# Mutating a minibinder against an Aeromonas PilZ domain protein

The target is a PilZ domain-containing protein from Aeromonas, and the sequence used may represent just one of its domains.

Target sequence: MESQTIHSSFTSRKERVDSVFPIGYDSRRHRRFTLAGGGYTVMCEYNGRLLDCIRPMLQVIVRDISIGGAGLLSKKNLAAGRHLLIPSPHTSTLVKARVVYCANDQLFPTLFRIGVKWCQYPSSQLFYEWEMYITKQEKSHFHEQHSQLIAAHL

Starting 69-residue minibinder: DARERFVRLNPASGRTLDALLSMLDAPVESITFRPDRTAVFRLAGQPRAIVWDLDDGRAIATVDAAALR

The site on the target spans a glycine loop (G37 to G39), strand residues including T41, Q59 to I61 and S74, and a loop carrying F108 and L111. The binder meets it mainly with its second helix and its third and fourth strands. All structures and binding outcomes here are computational estimates, and none has been measured. Each mutant is built on the running best, initially the starting design, and compared with it.

## L24Q

Binder L24, in the second helix, rests against target F108 and L111. For the L24Q variant, the predicted interface with the target is much worse. No reliable binding pose emerges, probably because a polar amide is a poor partner for two hydrophobic side chains. L24 stays.

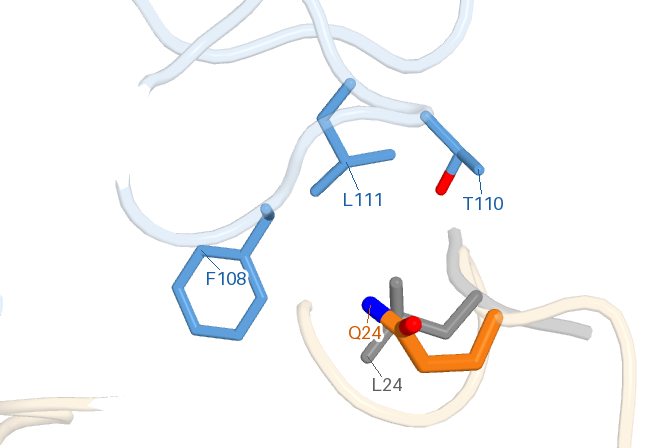
L24Q beside target F108, T110 and L111, with the old side chain in gray, the new one in orange and target residues in blue. Dashes in these pictures mark polar contacts in a single prediction; some don't hold up in repeat predictions, and the text doesn't count them.

## S13H/T62I

Binder S13, in the second helix, grazes target G37, while T62, in the fourth strand, lies against target F108. The S13H/T62I variant is predicted to be a far weaker binder than the running best. Its placement on the target is uncertain, and the loss cannot be assigned to either mutation. Both are dropped.

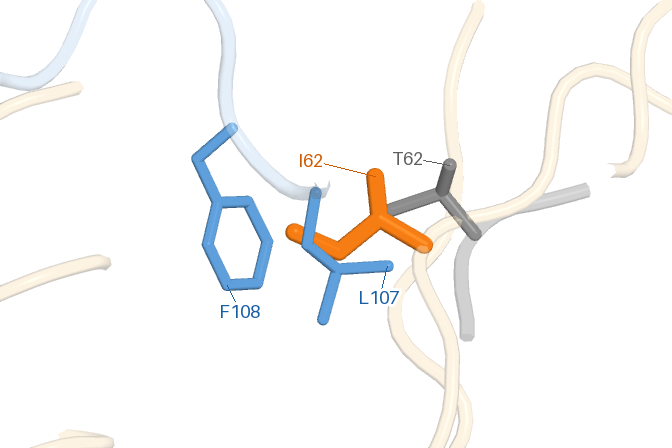
T62I near target L107 and F108, with the mutant laid onto the earlier design's pose.

## S22Y/I50V

Binder S22, in the second helix, brushes target Q59, and I50, in the third strand, contacts target F108. The predicted effect of S22Y/I50V is that binding gets weaker. Y22 only skims target Q59 and K75, and V50 still reaches F108. These contacts do not explain the decline, and neither mutation is kept.

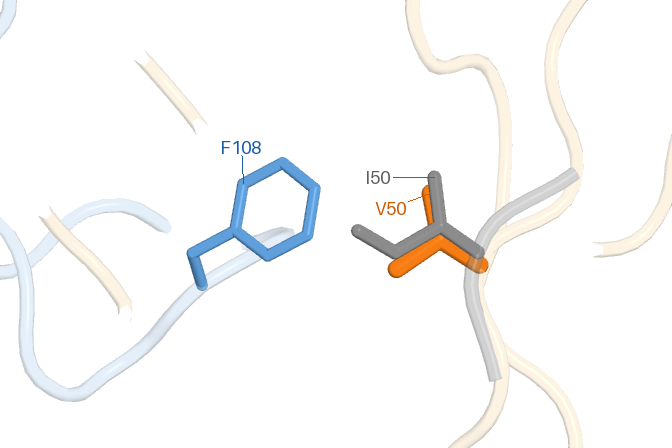
I50V next to target F108.

## A59G

Binder A59, in the fourth strand, sets its methyl group against target F108. The A59G variant is expected to bind much less tightly than the running best. The model cannot place it with confidence. Glycine removes a hydrophobic contact and makes the backbone more flexible, so it may also loosen the strand. A59 stays.

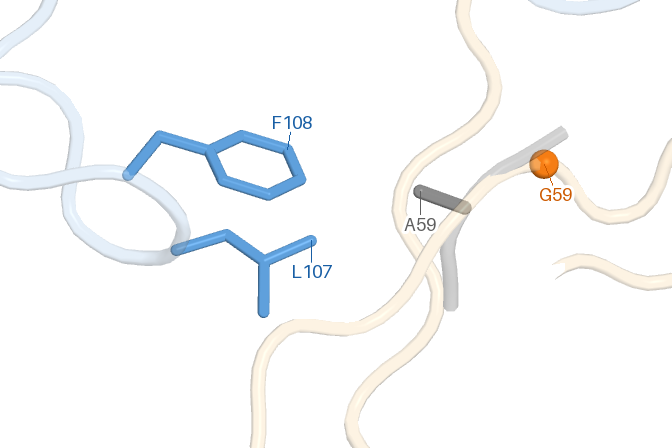
A59G near target L107 and F108, with the mutant laid onto the earlier design's pose.

## L20E

Binder L20, in the second helix, also leans on target F108. For the L20E variant, the modelled interface is far worse. No dependable pose is found. A likely reason is the cost of taking a carboxylate out of water and setting it against an aromatic ring. The mutation is discarded.

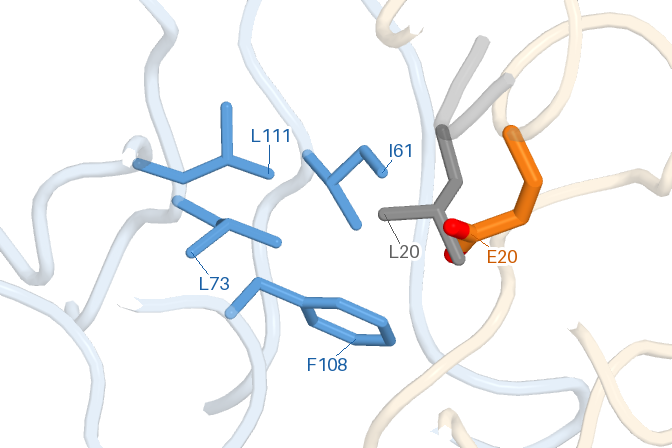
L20E among target I61, L73, F108 and L111, with the mutant laid onto the earlier design's pose.

## L20Y/I60L

Binder L20 contacts target F108, and binder I60, in the fourth strand, lightly touches target L107. The L20Y/I60L variant is computed to be a much weaker binder than the running best. Its pose is unresolved. Tyrosine may be too bulky or too polar for the space leucine fills, but I60L could also contribute. Neither is retained.

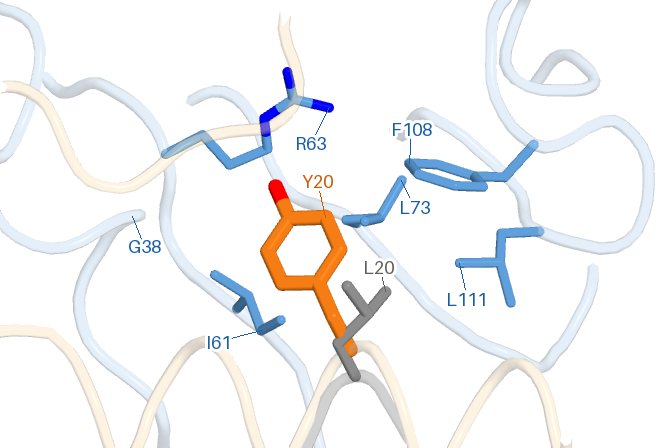
L20Y with target residues including I61, L73, F108 and L111.

## L24D

This mutant puts aspartate in place of binder L24, which contacts target F108 and L111. The predicted effect of L24D is that binding gets much weaker. As with glutamine, there is no trustworthy pose, which suggests that this patch needs a nonpolar partner. Aspartate also tends to destabilize helices. L24 stays.

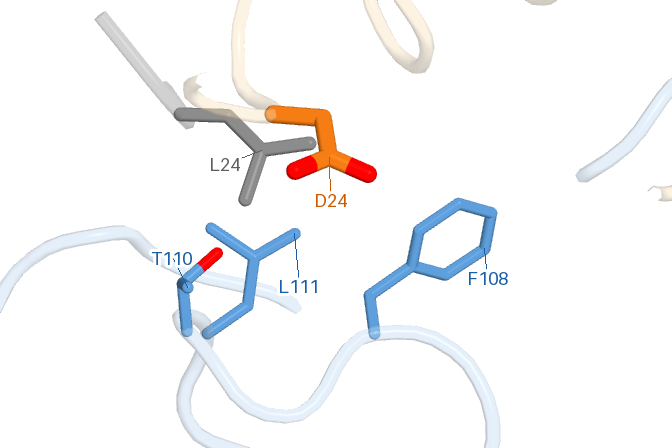
L24D beside target F108, T110 and L111.

## S13Q/A65P

Binder S13 grazes target G37, and A65 sits in a binder loop with no lasting target contact. The S13Q/A65P variant is expected to bind more tightly than the running best. Q13 makes fuller contact with G37, while P65 stays off the interface. The longer glutamine may cover the glycine loop better, and proline may stiffen its own loop, but their effects are not separated. This mutant becomes the running best.

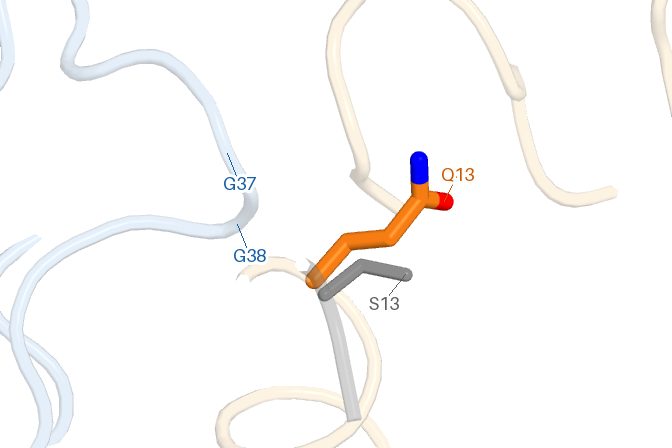
S13Q next to target G37 and G38.

## P27R

Binder P27 lies in a loop and has no consistent contact with the target. For the P27R variant, the predicted interface is better. R27 has no consistent contact either, so the contacts do not account for the gain. An indirect effect on loop shape or overall charge is possible. P27R is carried forward alongside S13Q/A65P.

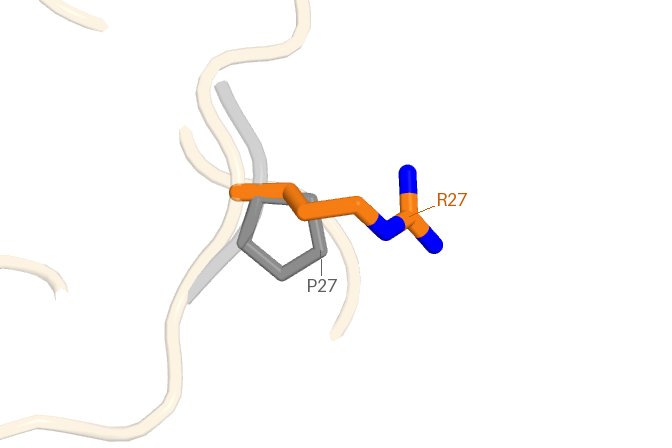
P27R, with the old binder laid onto the new pose and no target residue close enough to draw.

## R15K

Binder R15, in the second helix, makes glancing contact with target T41. The R15K variant is predicted to be about the same as the running best in binding. K15 touches T41 just as lightly, and keeping a long, positive side chain at this marginal contact probably changes little. R15 stays.

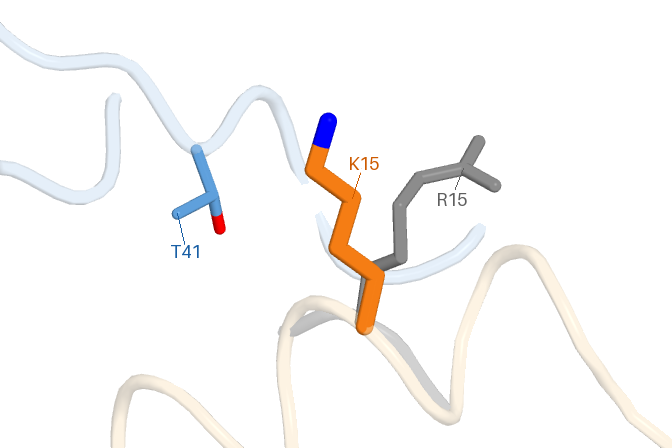
R15K next to target T41.

## T16N/M23V

Both positions are in the binder's second helix. In the running best, T16 hydrogen-bonds to target T41 and the backbone of G38 and G39, and rests against G38 and I61. M23 reaches across target Q59, V60, I61, L73, S74, K75 and L111.

The predicted effect of T16N/M23V is that binding gets far weaker. The mutant has no reliable pose. Valine is probably too short to span methionine's pocket, and asparagine may fit poorly against I61, though either mutation could dominate. Both are dropped.

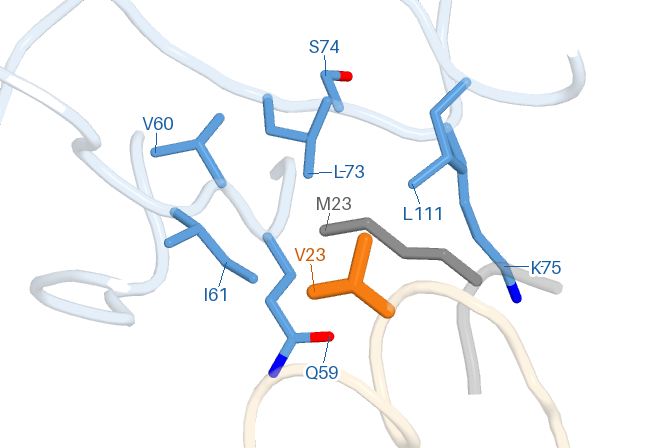
M23V among target Q59, V60, I61, L73, S74, K75 and L111.

## L24R/D56A

Binder L24 contacts target F108 and L111, while D56, in a binder loop, forms backbone-to-backbone hydrogen bonds with target G37 and G38. The L24R/D56A variant is expected to bind far less tightly than the running best. It cannot be placed confidently. A charged arginine at position 24 would fit the pattern of the earlier polar replacements, but D56A may add to the loss. Neither is kept.

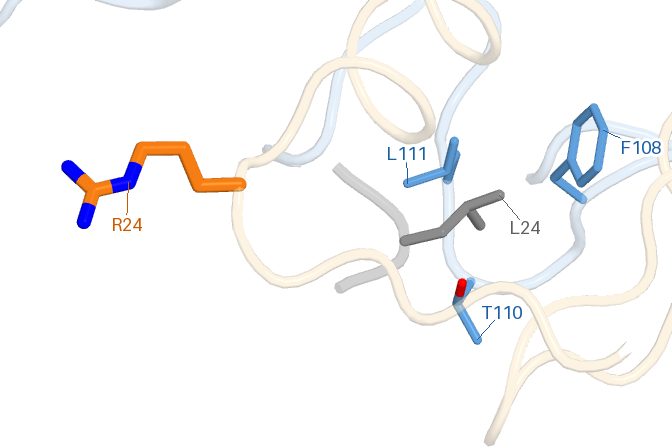
L24R near target F108, T110 and L111, with the mutant laid onto the earlier design's pose.

## A12K/L24F

Binder A12, in the second helix, just reaches target G37, and L24 lies against target F108 and L111. For the A12K/L24F variant, the computed interface is much worse.

K12 settles against G37, and F24 keeps leucine's partners. Elsewhere, binder M23 loses contact with target Q59, and binder D56 loses its backbone hydrogen bond to G37. The larger ring may push the binder out of position, which would mean that size matters here as well as hydrophobicity, but A12K could share the responsibility. The pair is discarded.

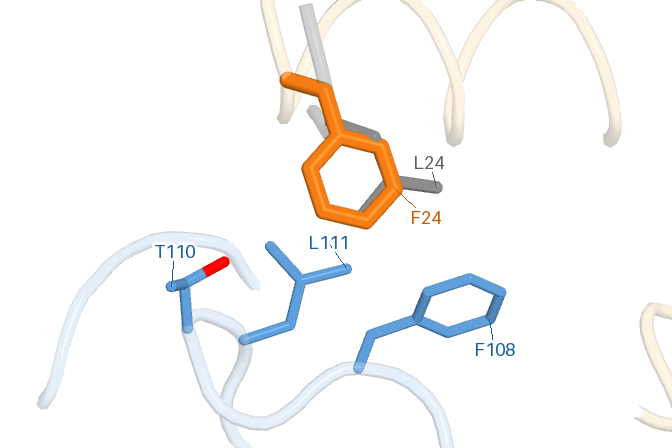
L24F beside target F108, T110 and L111.

## I50N

Binder I50 meets target F108 from the third strand. The I50N variant is predicted to be a weaker binder than the running best. N50 still touches F108, but binder T62 no longer does. A polar amide probably supports the hydrophobic cluster around this ring less well than isoleucine. I50 stays.

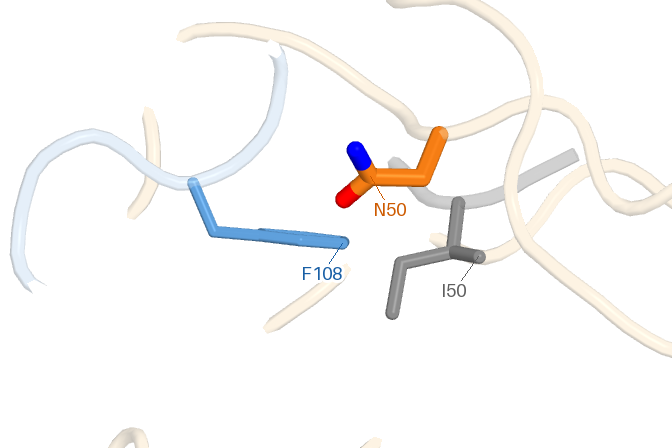
I50N next to target F108.

## M23L

Binder M23 spans target Q59 to I61, L73 to K75, and L111. The predicted effect of M23L is that binding gets weaker.

L23 retains only I61, L73 and L111. Binder T16 gains contact with target G37 but loses I61, binder D56 loses its backbone hydrogen bond to G38, and binder D25 forms a salt bridge with target K75. Branched leucine apparently cannot match the reach of flexible methionine, and the new salt bridge does not seem to compensate. M23 stays.

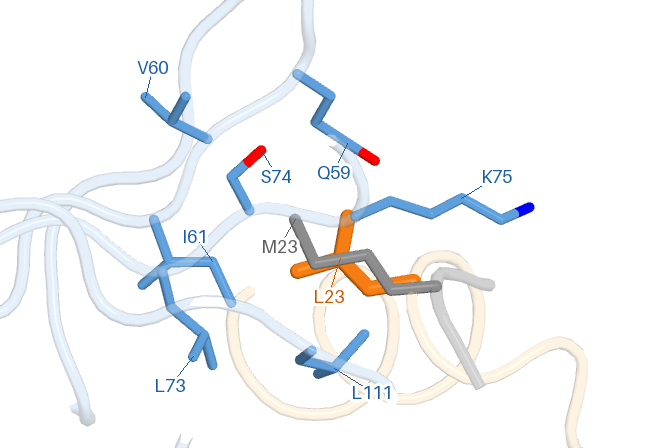
M23L among target Q59, V60, I61, L73, S74, K75 and L111.

## A12R/T16V

Binder A12 brushes target G37. Binder T16 sits against target G38 and I61 and hydrogen-bonds to T41 and the glycine loop backbone. The A12R/T16V variant is expected to bind more tightly than the running best.

R12 reaches a target helix, hydrogen-bonding to the backbone of M132 and lying against Y133. V16, similar in shape to threonine, keeps the G38 and I61 contacts without the hydrogen bonds. The backbone bonds from binder D56 to G37 and binder G57 to G38 also disappear, and binder R58 comes close to the like-charged target R63. Arginine's added reach, valine's nonpolar fit or both may outweigh these costs. This mutant becomes the running best.

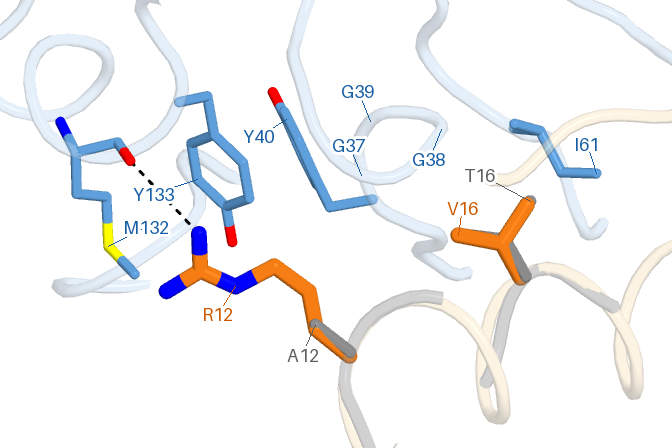
A12R/T16V with target G37 to Y40, I61, M132 and Y133.

## R12F/M23V

Binder R12 engages target M132 and Y133, and M23 fills the pocket around target I61, L73 and L111. For the R12F/M23V variant, the predicted interface is far worse. No convincing pose is found. Phenylalanine cannot supply arginine's side-chain hydrogen bond, and valine shortens position 23. Both mutants containing M23V fare very poorly, which casts suspicion on it, although it is never tested alone. Neither mutation is kept.

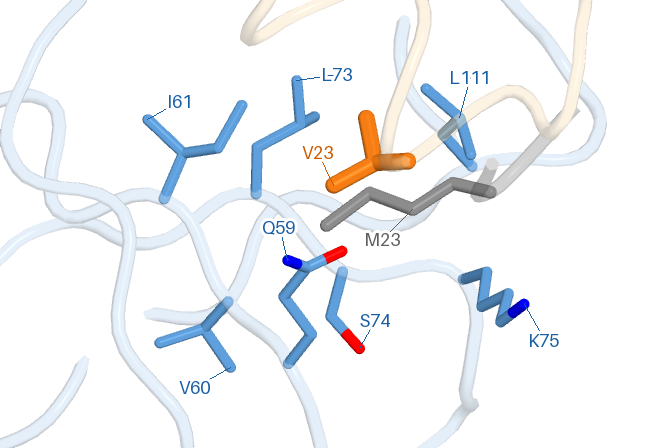
M23V with target Q59 to I61, L73 to K75, and L111.

## I50V/D56E

Binder I50 contacts target F108, and binder D56 has a backbone hydrogen bond to target G38. The I50V/D56E variant is predicted to bind about as well as the running best. V50 and E56 preserve both interactions, as might be expected of conservative changes. This hints that S22Y caused the earlier S22Y/I50V decline, although the backgrounds differ. The running best is unchanged.

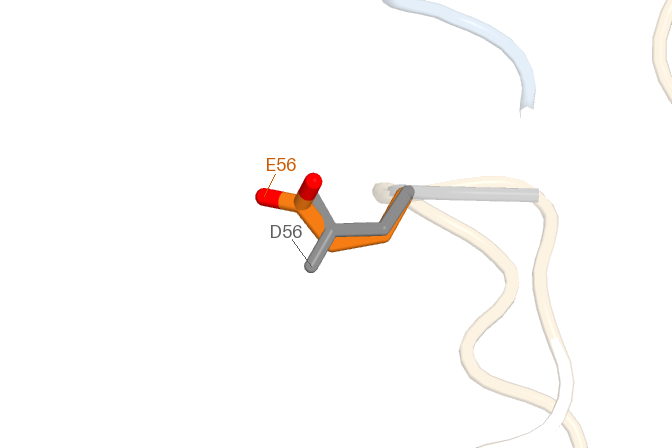
D56E, with no target residue close enough to draw.

## The best design

The overall best carries A12R/S13Q/T16V/P27R/A65P. Its modelled interface is confident, and it is predicted to bind far better than the starting design.

Final sequence: DARERFVRLNPRQGRVLDALLSMLDARVESITFRPDRTAVFRLAGQPRAIVWDLDDGRAIATVDPAALR

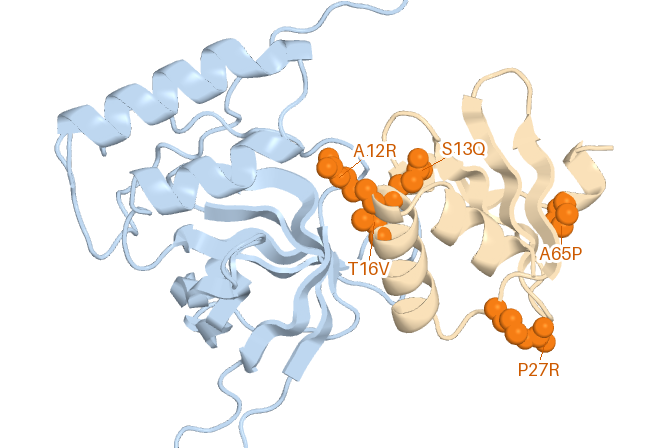
The whole final complex, with the target in pale blue, the binder in pale orange and side chains that differ from the start as orange spheres.

## What this target wants from a binder

The predictions favor a close, largely hydrophobic fit around target F108, supplied by binder L20, L24, I50, A59 and T62. Leucine is preferred at 20 and 24, and alanine over glycine at 59. Position 50 suits a branched nonpolar residue, with valine apparently tolerated. At binder position 23, they favor methionine, whose long, flexible chain covers target Q59 to I61, L73 to K75, and L111. Binder A19 adds a small nonpolar contact with target T41 and I61.

Near the target's glycine loop, the predictions favor binder R12 and V16 as a pair, with arginine reaching target M132 and Y133 and valine resting on G38 and I61. The hydrogen bonds of T16 appear dispensable in that combination. Binder Q13 with P65 is also favored, as is R27, although contacts give no explanation for the latter. Conservative changes at binder positions 15 and 56 appear neutral.

The predictions argue against polar or charged replacements at binder positions 20, 24 and 50, and against shorter, branched side chains at 23. Aromatic rings at 20 and 24 also look unfavorable, though each is seen only alongside another mutation.